# Fitting a helical minibinder to a DUF2442 protein

A tyrosine, with its broad ring and polar tip, stands out among the strand residues of this site on a DUF2442 domain-containing protein from Alphaproteobacteria. The site also takes in several acidic side chains and an N-terminal loop and helix rich in alanine and leucine.

The target sequence: MAELTDAAIDAALERGRLAHAQEPRAAAARYDRGEGLVIVDLENGCVFAFPPRLVAGLDGATADQLAAVRILGRGYGLHWEELDVDLSLPGLMAGRFGPGI

The starting design, a helical minibinder of 85 residues: SFASIEALKAAVKKIIAEVDRSNISKKNKKKIKRVLKRMLAQSTMKEILQMASALGDQLFEIYISTKTPNKSMGRVARMLLRLLD

The predicted pose of the binder on its target:
């Protein structure tokens, strides 16, 4: 699964022509200054929240920097541009707080 | 968003250039560029964006799940996914 193969590329392209894979996706993401948590609303109506200190690149960031979270790939991931931090939704659901946990 | 298919294809060409400059393996560059060139051959923005989403998702998944992540792979994935913005 983690390798770039011809079969994975071809399968992904075929899915993209018809429909996207059924995986948890973020509908919205924000930083809640009052609670000090990153809040992620999922498309299925669930809410996932986590403290930024769990993520090395977010620990010590200012509230303004944390508030600049953006959704990538129609909800597959989160990105903080200034901090150059990426998180994946499947990774977060598995307790992974960064690439190569 | 893009005002025209020409603007979108120009953005795809910039991604090809980024792949060329990257430290991504030669084997993976070939695979990624094959898809990017197929995107340039499409006649609608919808098809190009669907292909960008599929490739970007795949590359992002690999990048995030790899213990020794290639930052160039992550950057290419982000460029593809941002085409959808």
């Amino acid at each position: 699964m983690a390798e770039l193969t011809d079969a994975a590329i071809d399968a992904a392209l075929e899915r993209g022509r018809l429909a996207h894979a059924q995986e948890p996706r973020a509908a919205a993401a924000r930083y809640d200054r009052g609670e000090g948590l990153v809040i992620v609303d999922l498309e299925n109506g669930c809410v996932f929240a986590f403290p930024p200190r769990l993520v090395a690149g977010l620990d010590g960031a200012t509230a303004d920097q944390l508030a600049a979270v953006r959704i990538l790939g129609r909800g597959y991931g989160l990105h903080w541009e200034e901090l150059d931090v990426d998180l994946s939704l499947p990774g977060l659901m598995a307790g992974r707080f960064g690439p190569g946990i | 968003s893009f005002a025209s298919i020409e603007a979108l294809k120009a953005a795809v060409k910039k991604i090809i250039a980024e792949v060329d400059r990257s430290n991504i393996s030669k084997k993976n560059k070939k695979k990624i560029k094959r898809v990017l060139k197929r995107m340039l051959a499409q006649s609608t923005m919808k098809e190009i964006l669907q292909m960008a989403s599929a490739l970007g998702d795949q590359l992002f998944e690999i990048y995030i799940s790899t213990k020794t992540p290639n930052k160039s792979m992550g950057r290419v994935a982000r460029m593809l996914l941002r085409l959808l913005d």

Each trial mutates the best design so far, called the reference, and is compared with it. All structures and changes in binding described here come from computation, and none has been measured.

## Helix 3, facing the target's strands and loops

The first trial is Ile64→Glu, in the binder's third helix. The starting design cannot be placed on the target with confidence, so the isoleucine has no reliable contacts to describe. Predicted binding is greatly improved. Glu64 hydrogen-bonds to the backbone and side chain of target Ser88 and forms a salt bridge with target Arg96. These polar interactions, unavailable to an isoleucine side chain, probably help fix the binder's orientation. This variant becomes the reference.

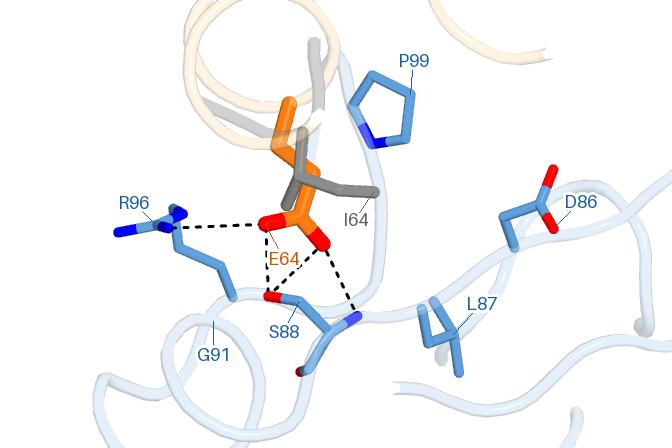
Ile64→Glu, with the old side chain in gray, the new one in orange, and target residues including Ser88 and Arg96 in blue. These views use one predicted model apiece and draw its polar contacts as dashes; some don't hold up in repeat predictions, and the text doesn't count them.

Next comes Ile32→Phe/Glu64→Ala. Ile32, in helix 2, rests against target Leu4, while Glu64 holds target Ser88 and Arg96. The pair scores far below the reference, and the binder's placement becomes uncertain again. Losing the glutamate's bonds is a plausible cause, though a bulky ring at 32 may also contribute.

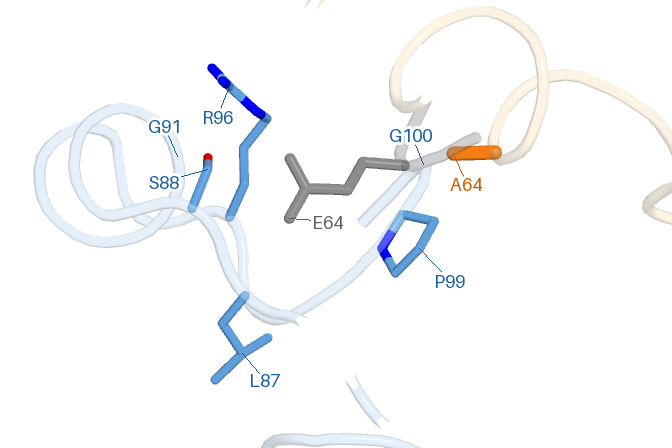
Glu64→Ala near target Ser88, Arg96 and Pro99.

Ser65→Lys replaces a side chain that only grazes target Ala2. Predicted binding is essentially unchanged, and serine stays. The lysine lies along target Arg96, where any benefit of added contact may be cancelled by repulsion between positive charges.

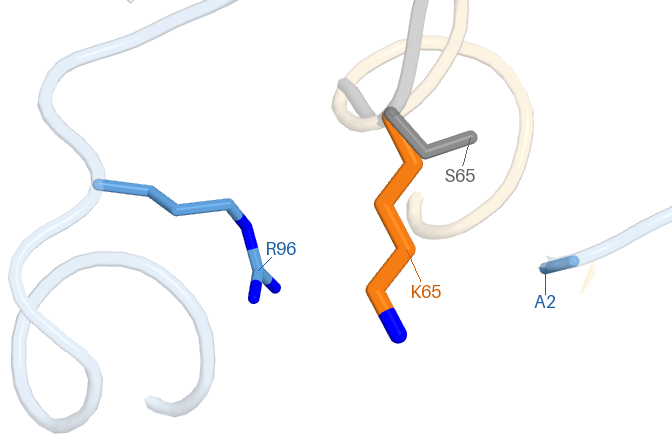
Ser65→Lys with target Ala2 and Arg96.

Asp57→Lys reverses the charge of a helix 3 residue that sits against target Tyr76. It scores far above the reference and is carried forward. Lys57 keeps the tyrosine contact and adds a salt bridge to target Glu23. Lysine probably suits this spot because its long hydrocarbon stem can lie against the ring while its tip reaches an acid that aspartate would repel.

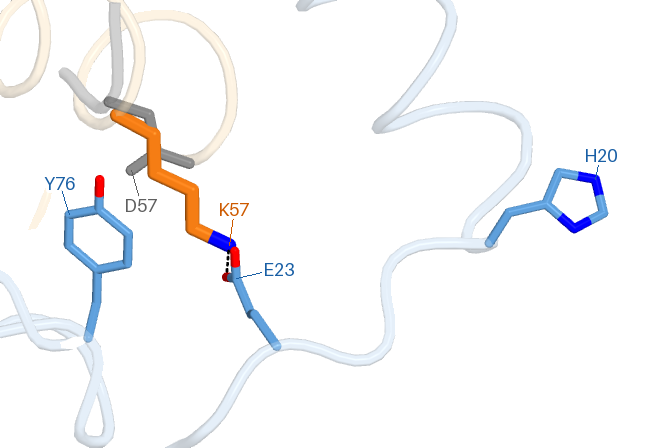
Asp57→Lys among target His20, Glu23 and Tyr76.

## Helix 1 and the rim of the interface

Ala7→Glu alters a helix 1 position that has no persistent contact with the target. The mutation is predicted to be tolerated, without gain, and is not kept. The glutamate finds no partner either, as expected this far from the interface.

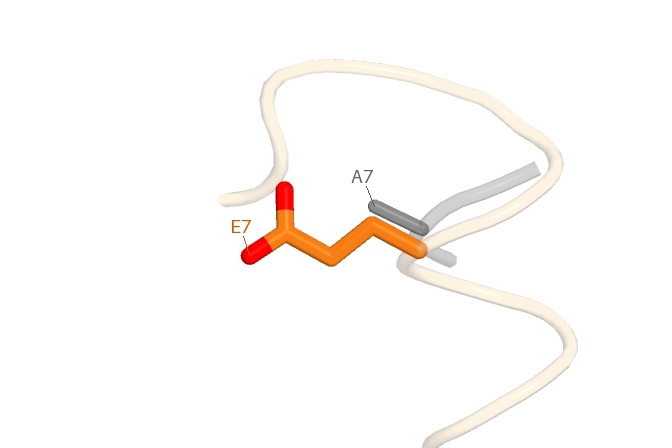
Ala7→Glu, with no target residue near enough to be drawn.

Glu47→Ala trims a helix 3 residue that brushes target Arg17. The variant scores level with the reference, which stays as it is. Alanine loses the contact, suggesting that such a glancing encounter is worth little, even between opposite charges.

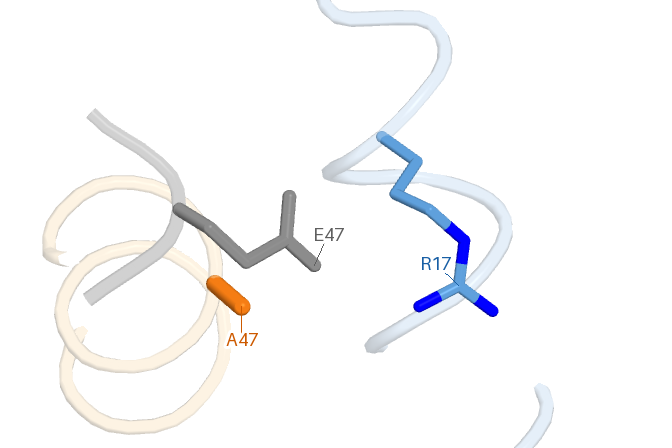
Glu47→Ala beside target Arg17.

## Around the target's acidic strands

Tyr63→Arg removes a helix 3 ring that leans on target Pro99. Predicted binding is reduced, so tyrosine remains. Arg63 forms a salt bridge with target Asp86, binder Glu61 gains one with target Arg15, and the backbone of binder Glu64 bonds to that of target Gly100. However, binder Lys71 loses its hydrogen bond to the backbone of target Asp84. Aromatic rings fit well against proline, and the new polar contacts apparently do not repay what is lost.

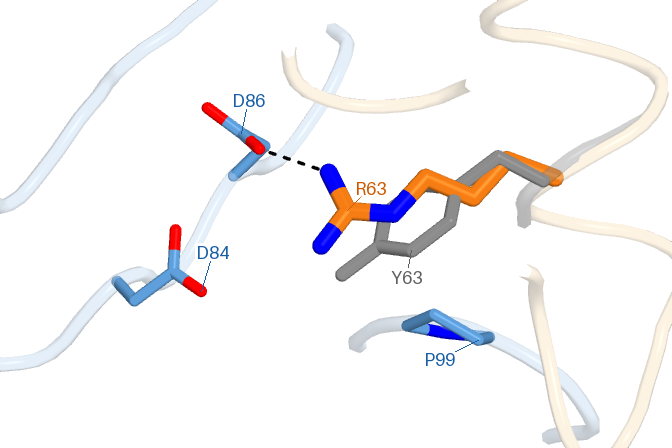
Tyr63→Arg with target Asp84, Asp86 and Pro99.

In helix 4, Arg82→Glu reverses a charge that pairs with target Glu81, on a side chain that also touches target Leu72. The change is predicted to be neutral and is left behind. Glu82 still meets Leu72 and now pairs with target Arg70. With both charges available nearby, one salt bridge seems to substitute for the other.

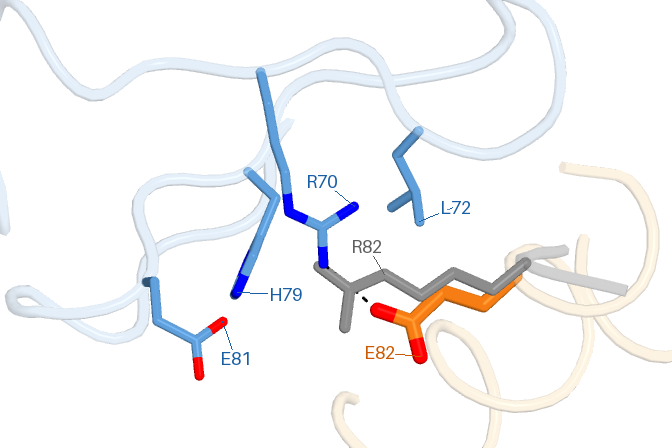
Arg82→Glu among target Arg70, Leu72, His79 and Glu81.

Tyr63→Lys/Lys71→His changes both the ring on target Pro99 and the helix 4 lysine that holds target Asp84 by a salt bridge and a backbone hydrogen bond. The combination is predicted to be damaging and is dropped. Lys63 pairs with target Asp86 and binder Phe60 gains contact with target Leu72, but His71 scarcely reaches Asp84. Either mutation could be responsible, although the result echoes the earlier exchange of Tyr63 for a positive residue.

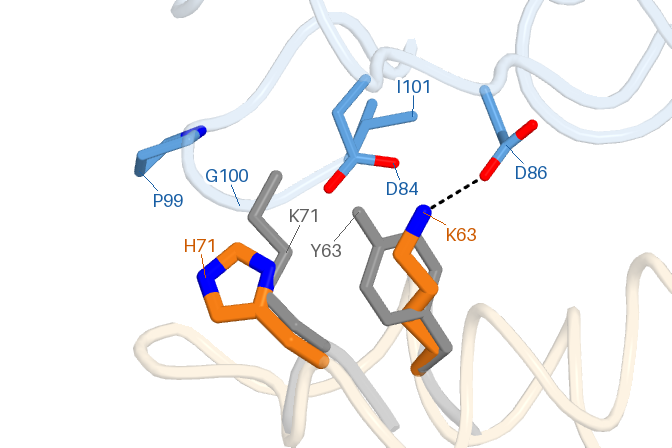
Tyr63→Lys/Lys71→His near target Asp84, Asp86 and Pro99.

Ile62→Glu/Gly74→Met involves an isoleucine lying against target Ala2 and Leu4, and a helix 4 glycine with no lasting target contact. Together they score above the reference, and both are adopted. Met74 reaches target Asp86, while Glu62 retains only Leu4. Binder Asn28 gains a hydrogen bond to the Leu4 backbone and binder Asn70 meets target Met1, though binder Val35 loses target Ile9. Methionine adds contact surface and favors a helix more than glycine does, which could explain the gain, but the trial does not separate the mutations.

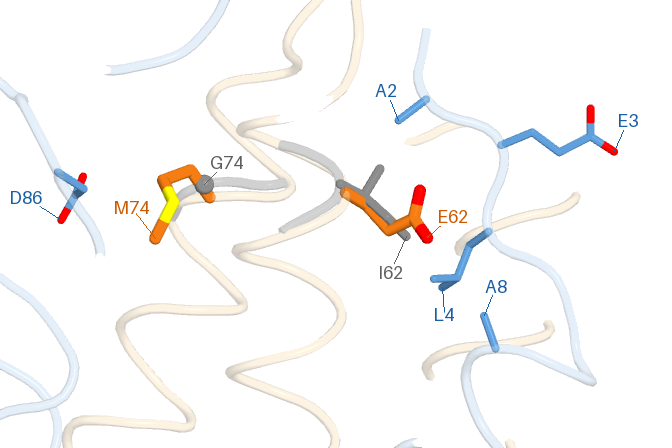
Ile62→Glu/Gly74→Met with target residues including Ala2, Leu4 and Asp86.

## Helix 3 and the target's N-terminal segment

Gln58→Phe/Thr66→Leu/Arg82→Thr spans the interface. In the reference, Gln58 contacts target Ala8 and Ala12, the loop residue Thr66 touches target Ala2, and Arg82 bonds to target His79 and Glu81. Predicted binding stays about the same, and none of the mutations is kept. Phe58 extends its contacts to target Leu4 and Ile9, Leu66 stays on Ala2, and Thr82 merely skims target Leu72. Binder Lys31 and Arg38 gain salt bridges to the target's N-terminal helix, while binder Met51 and Leu59 lose hydrophobic contacts. Gains and losses may simply balance.

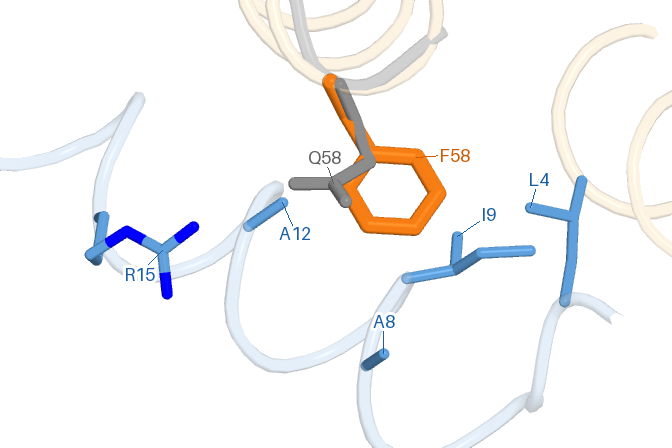
Gln58→Phe against target Leu4, Ala8, Ile9 and Ala12.

Gln58→Leu/Glu62→Ile/Thr66→Ser starts from the same glutamine and threonine, along with the glutamate on target Leu4. This set is predicted to be advantageous and becomes the reference. Leu58 nestles among target Leu4, Ala8, Ile9 and Ala12, the restored Ile62 covers target Ala2, Glu3 and Leu4, and Ser66 lightly touches target Pro99. Binder Val35 regains Ile9, while the contacts recently gained by binder Asn28 and Asn70 disappear. Aliphatic side chains plausibly match this greasy patch better than polar ones, though no single mutation can take the credit.

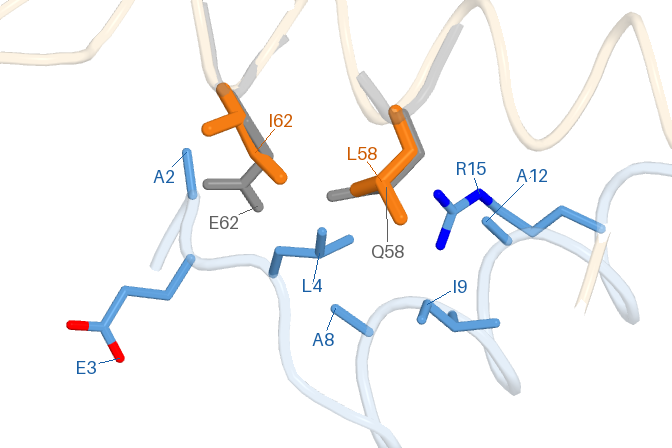
Gln58→Leu/Glu62→Ile with target residues including Ala2, Leu4, Ile9 and Ala12.

## Across helices 3 and 4

Met51→Phe/Glu64→Phe/Lys71→Pro replaces a methionine on target Leu13, the glutamate bonded to target Ser88, and the lysine paired with target Asp84. The variant scores below the reference and is set aside. Phe51 keeps Leu13. Phe64 lies against target Asp86, Leu87, Gly98 and Pro99 and makes a backbone hydrogen bond with target Gly100, but the Ser88 bonds are gone. Pro71 makes no stable contact. The lost polar interactions are a likely cause, and proline may also disturb helix 4, but these effects cannot be untangled.

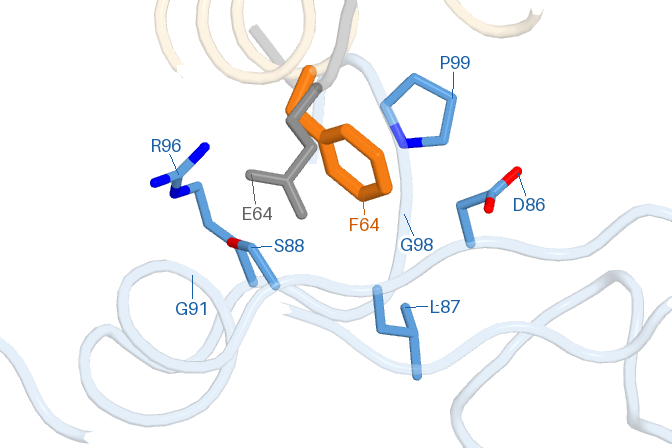
Glu64→Phe among target residues including Asp86, Ser88 and Pro99.

Glu61→Asn removes a charge from a residue in marginal contact with target Ala2. It scores about the same as the reference, so glutamate stays. Asn61 only brushes target Ala2 and Arg96, which suggests that neither side chain contributes much.

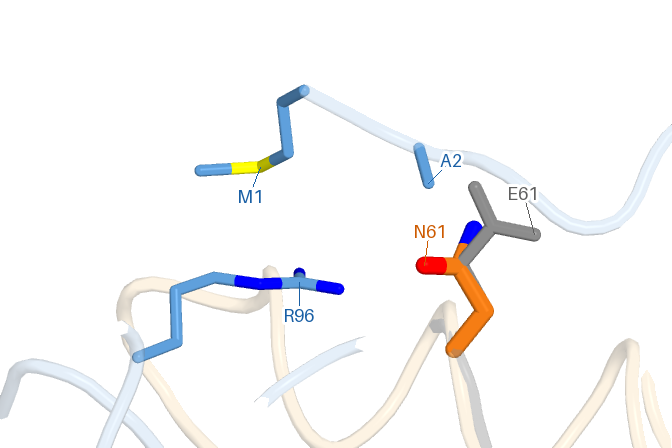
Glu61→Asn with target Met1, Ala2 and Arg96.

Lys71→Arg exchanges one positive residue for another at the contact with target Asp84. Predicted binding is effectively unchanged, and lysine is retained. Arginine preserves the backbone hydrogen bond and salt bridge and also pairs with target Asp86, while binder Lys67 picks up target Met1. The extra bridge may add little because binder Arg78 already engages both aspartates.

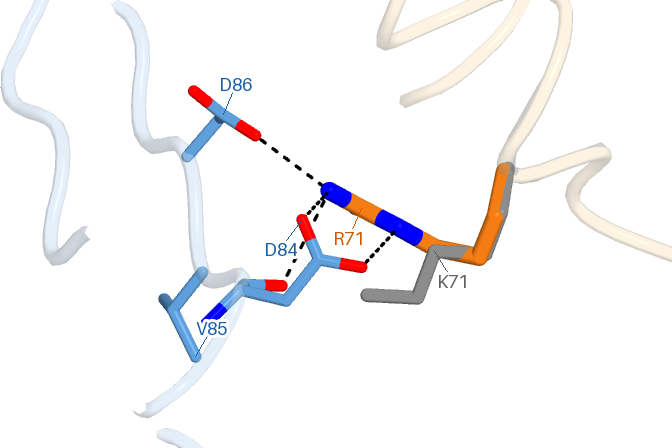
Lys71→Arg beside target Asp84, Val85 and Asp86.

## The patches around target Leu4 and Leu72

Ile62→Phe enlarges the side chain covering target Ala2, Glu3 and Leu4. The ring is predicted to be tolerated, with no advantage, and is not adopted. It keeps those neighbors and adds target Met1. Elsewhere, binder Lys31 and Arg82 gain polar contacts, but binder Val35 and Ala54 lose their hold on the target helix and Lys71 loses its salt bridge. The larger residue seems to redistribute contacts without improving the overall fit.

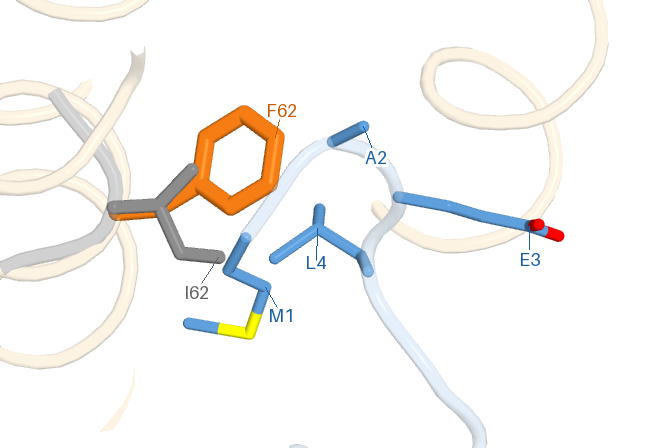
Ile62→Phe along target Met1, Ala2, Glu3 and Leu4.

Ile62→Val shortens the same side chain by one carbon. This variant also scores on a par with the reference, and isoleucine stays. Val62 touches only target Leu4, and binder Val35 loses target Ile9. Every residue tried at 62 reaches Leu4, so the additional contacts nearer the target's N-terminus appear dispensable.

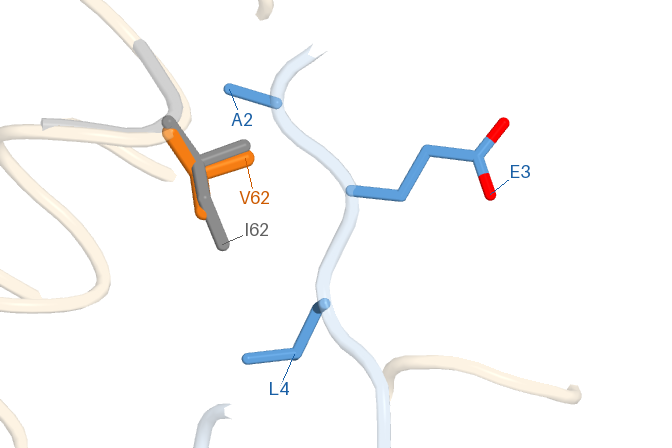
Ile62→Val with target Ala2, Glu3 and Leu4.

Arg34→His/Leu81→Ile alters a helix 2 arginine paired with target Asp6 and a helix 4 leucine resting on target Leu72 and Tyr76. Predicted binding shows no clear change, and the reference stands. His34 loses the salt bridge, while Ile81 keeps its neighbors and adds target Gly73. Binder Lys31 trades its hydrogen bond to the backbone of target Leu4 for a bridge to Asp6, and binder Leu84 loses target Arg74. Lys31 may be compensating for the arginine, while isoleucine preserves the hydrophobic character of position 81.

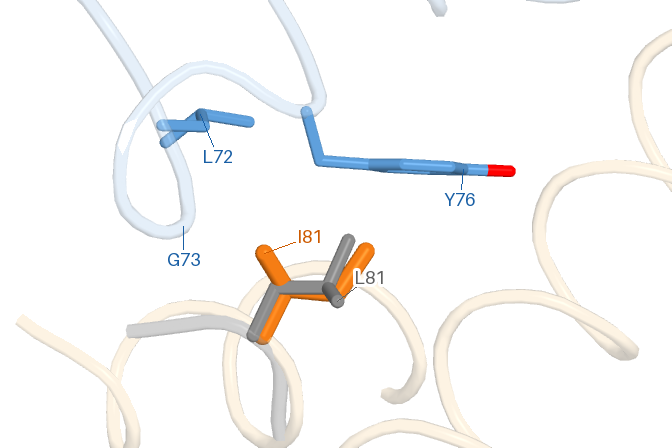
Leu81→Ile near target Leu72, Gly73 and Tyr76.

## The whole interface

The best design of the series differs from the start by Asp57→Lys/Gln58→Leu/Ile64→Glu/Thr66→Ser/Gly74→Met. It scores far above the starting design, and its interface is modelled with confidence.

Its sequence: SFASIEALKAAVKKIIAEVDRSNISKKNKKKIKRVLKRMLAQSTMKEILQMASALGKLLFEIYESSKTPNKSMMRVARMLLRLLD

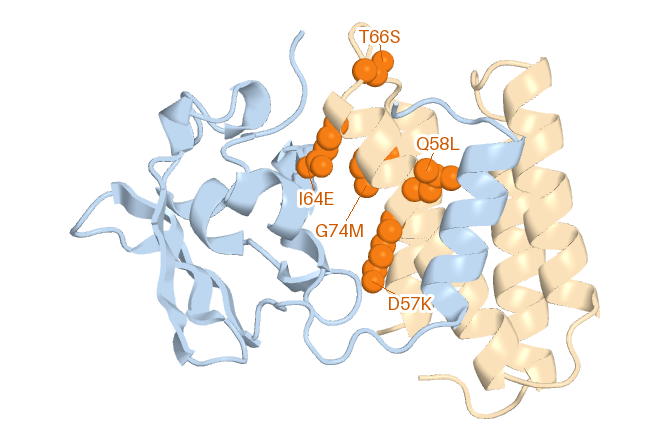
The final complex, with the target in pale blue, the binder in pale orange, and side chains that differ from the start as orange spheres.

The predictions most clearly favor a glutamate at binder position 64, hydrogen-bonded to target Ser88, and a lysine at 57, lying against target Tyr76 and paired with target Glu23. Each brings a large predicted gain as a single mutation. They also favor tyrosine at 63 against target Pro99, and either lysine or arginine at 71 for target Asp84. Binder Phe60 and Arg78 contact the target's strands in the model, but neither is tested.

On the target's N-terminal segment, the favored design presents hydrophobic side chains: leucine at 58 and isoleucine at 62, where valine or phenylalanine does about as well. Leu58, like Met74 over target Asp86, is supported only in combination with other mutations. Binder positions 7, 47, 61, 65 and 82 appear permissive for the substitutions tried.

The predictions argue against trading Tyr63 for a positive residue, and against combinations that strip the polar contacts from 64 or 71. An added salt bridge is not enough by itself: on this target, it seems to help most when it preserves the packing and hydrogen bonds already in place.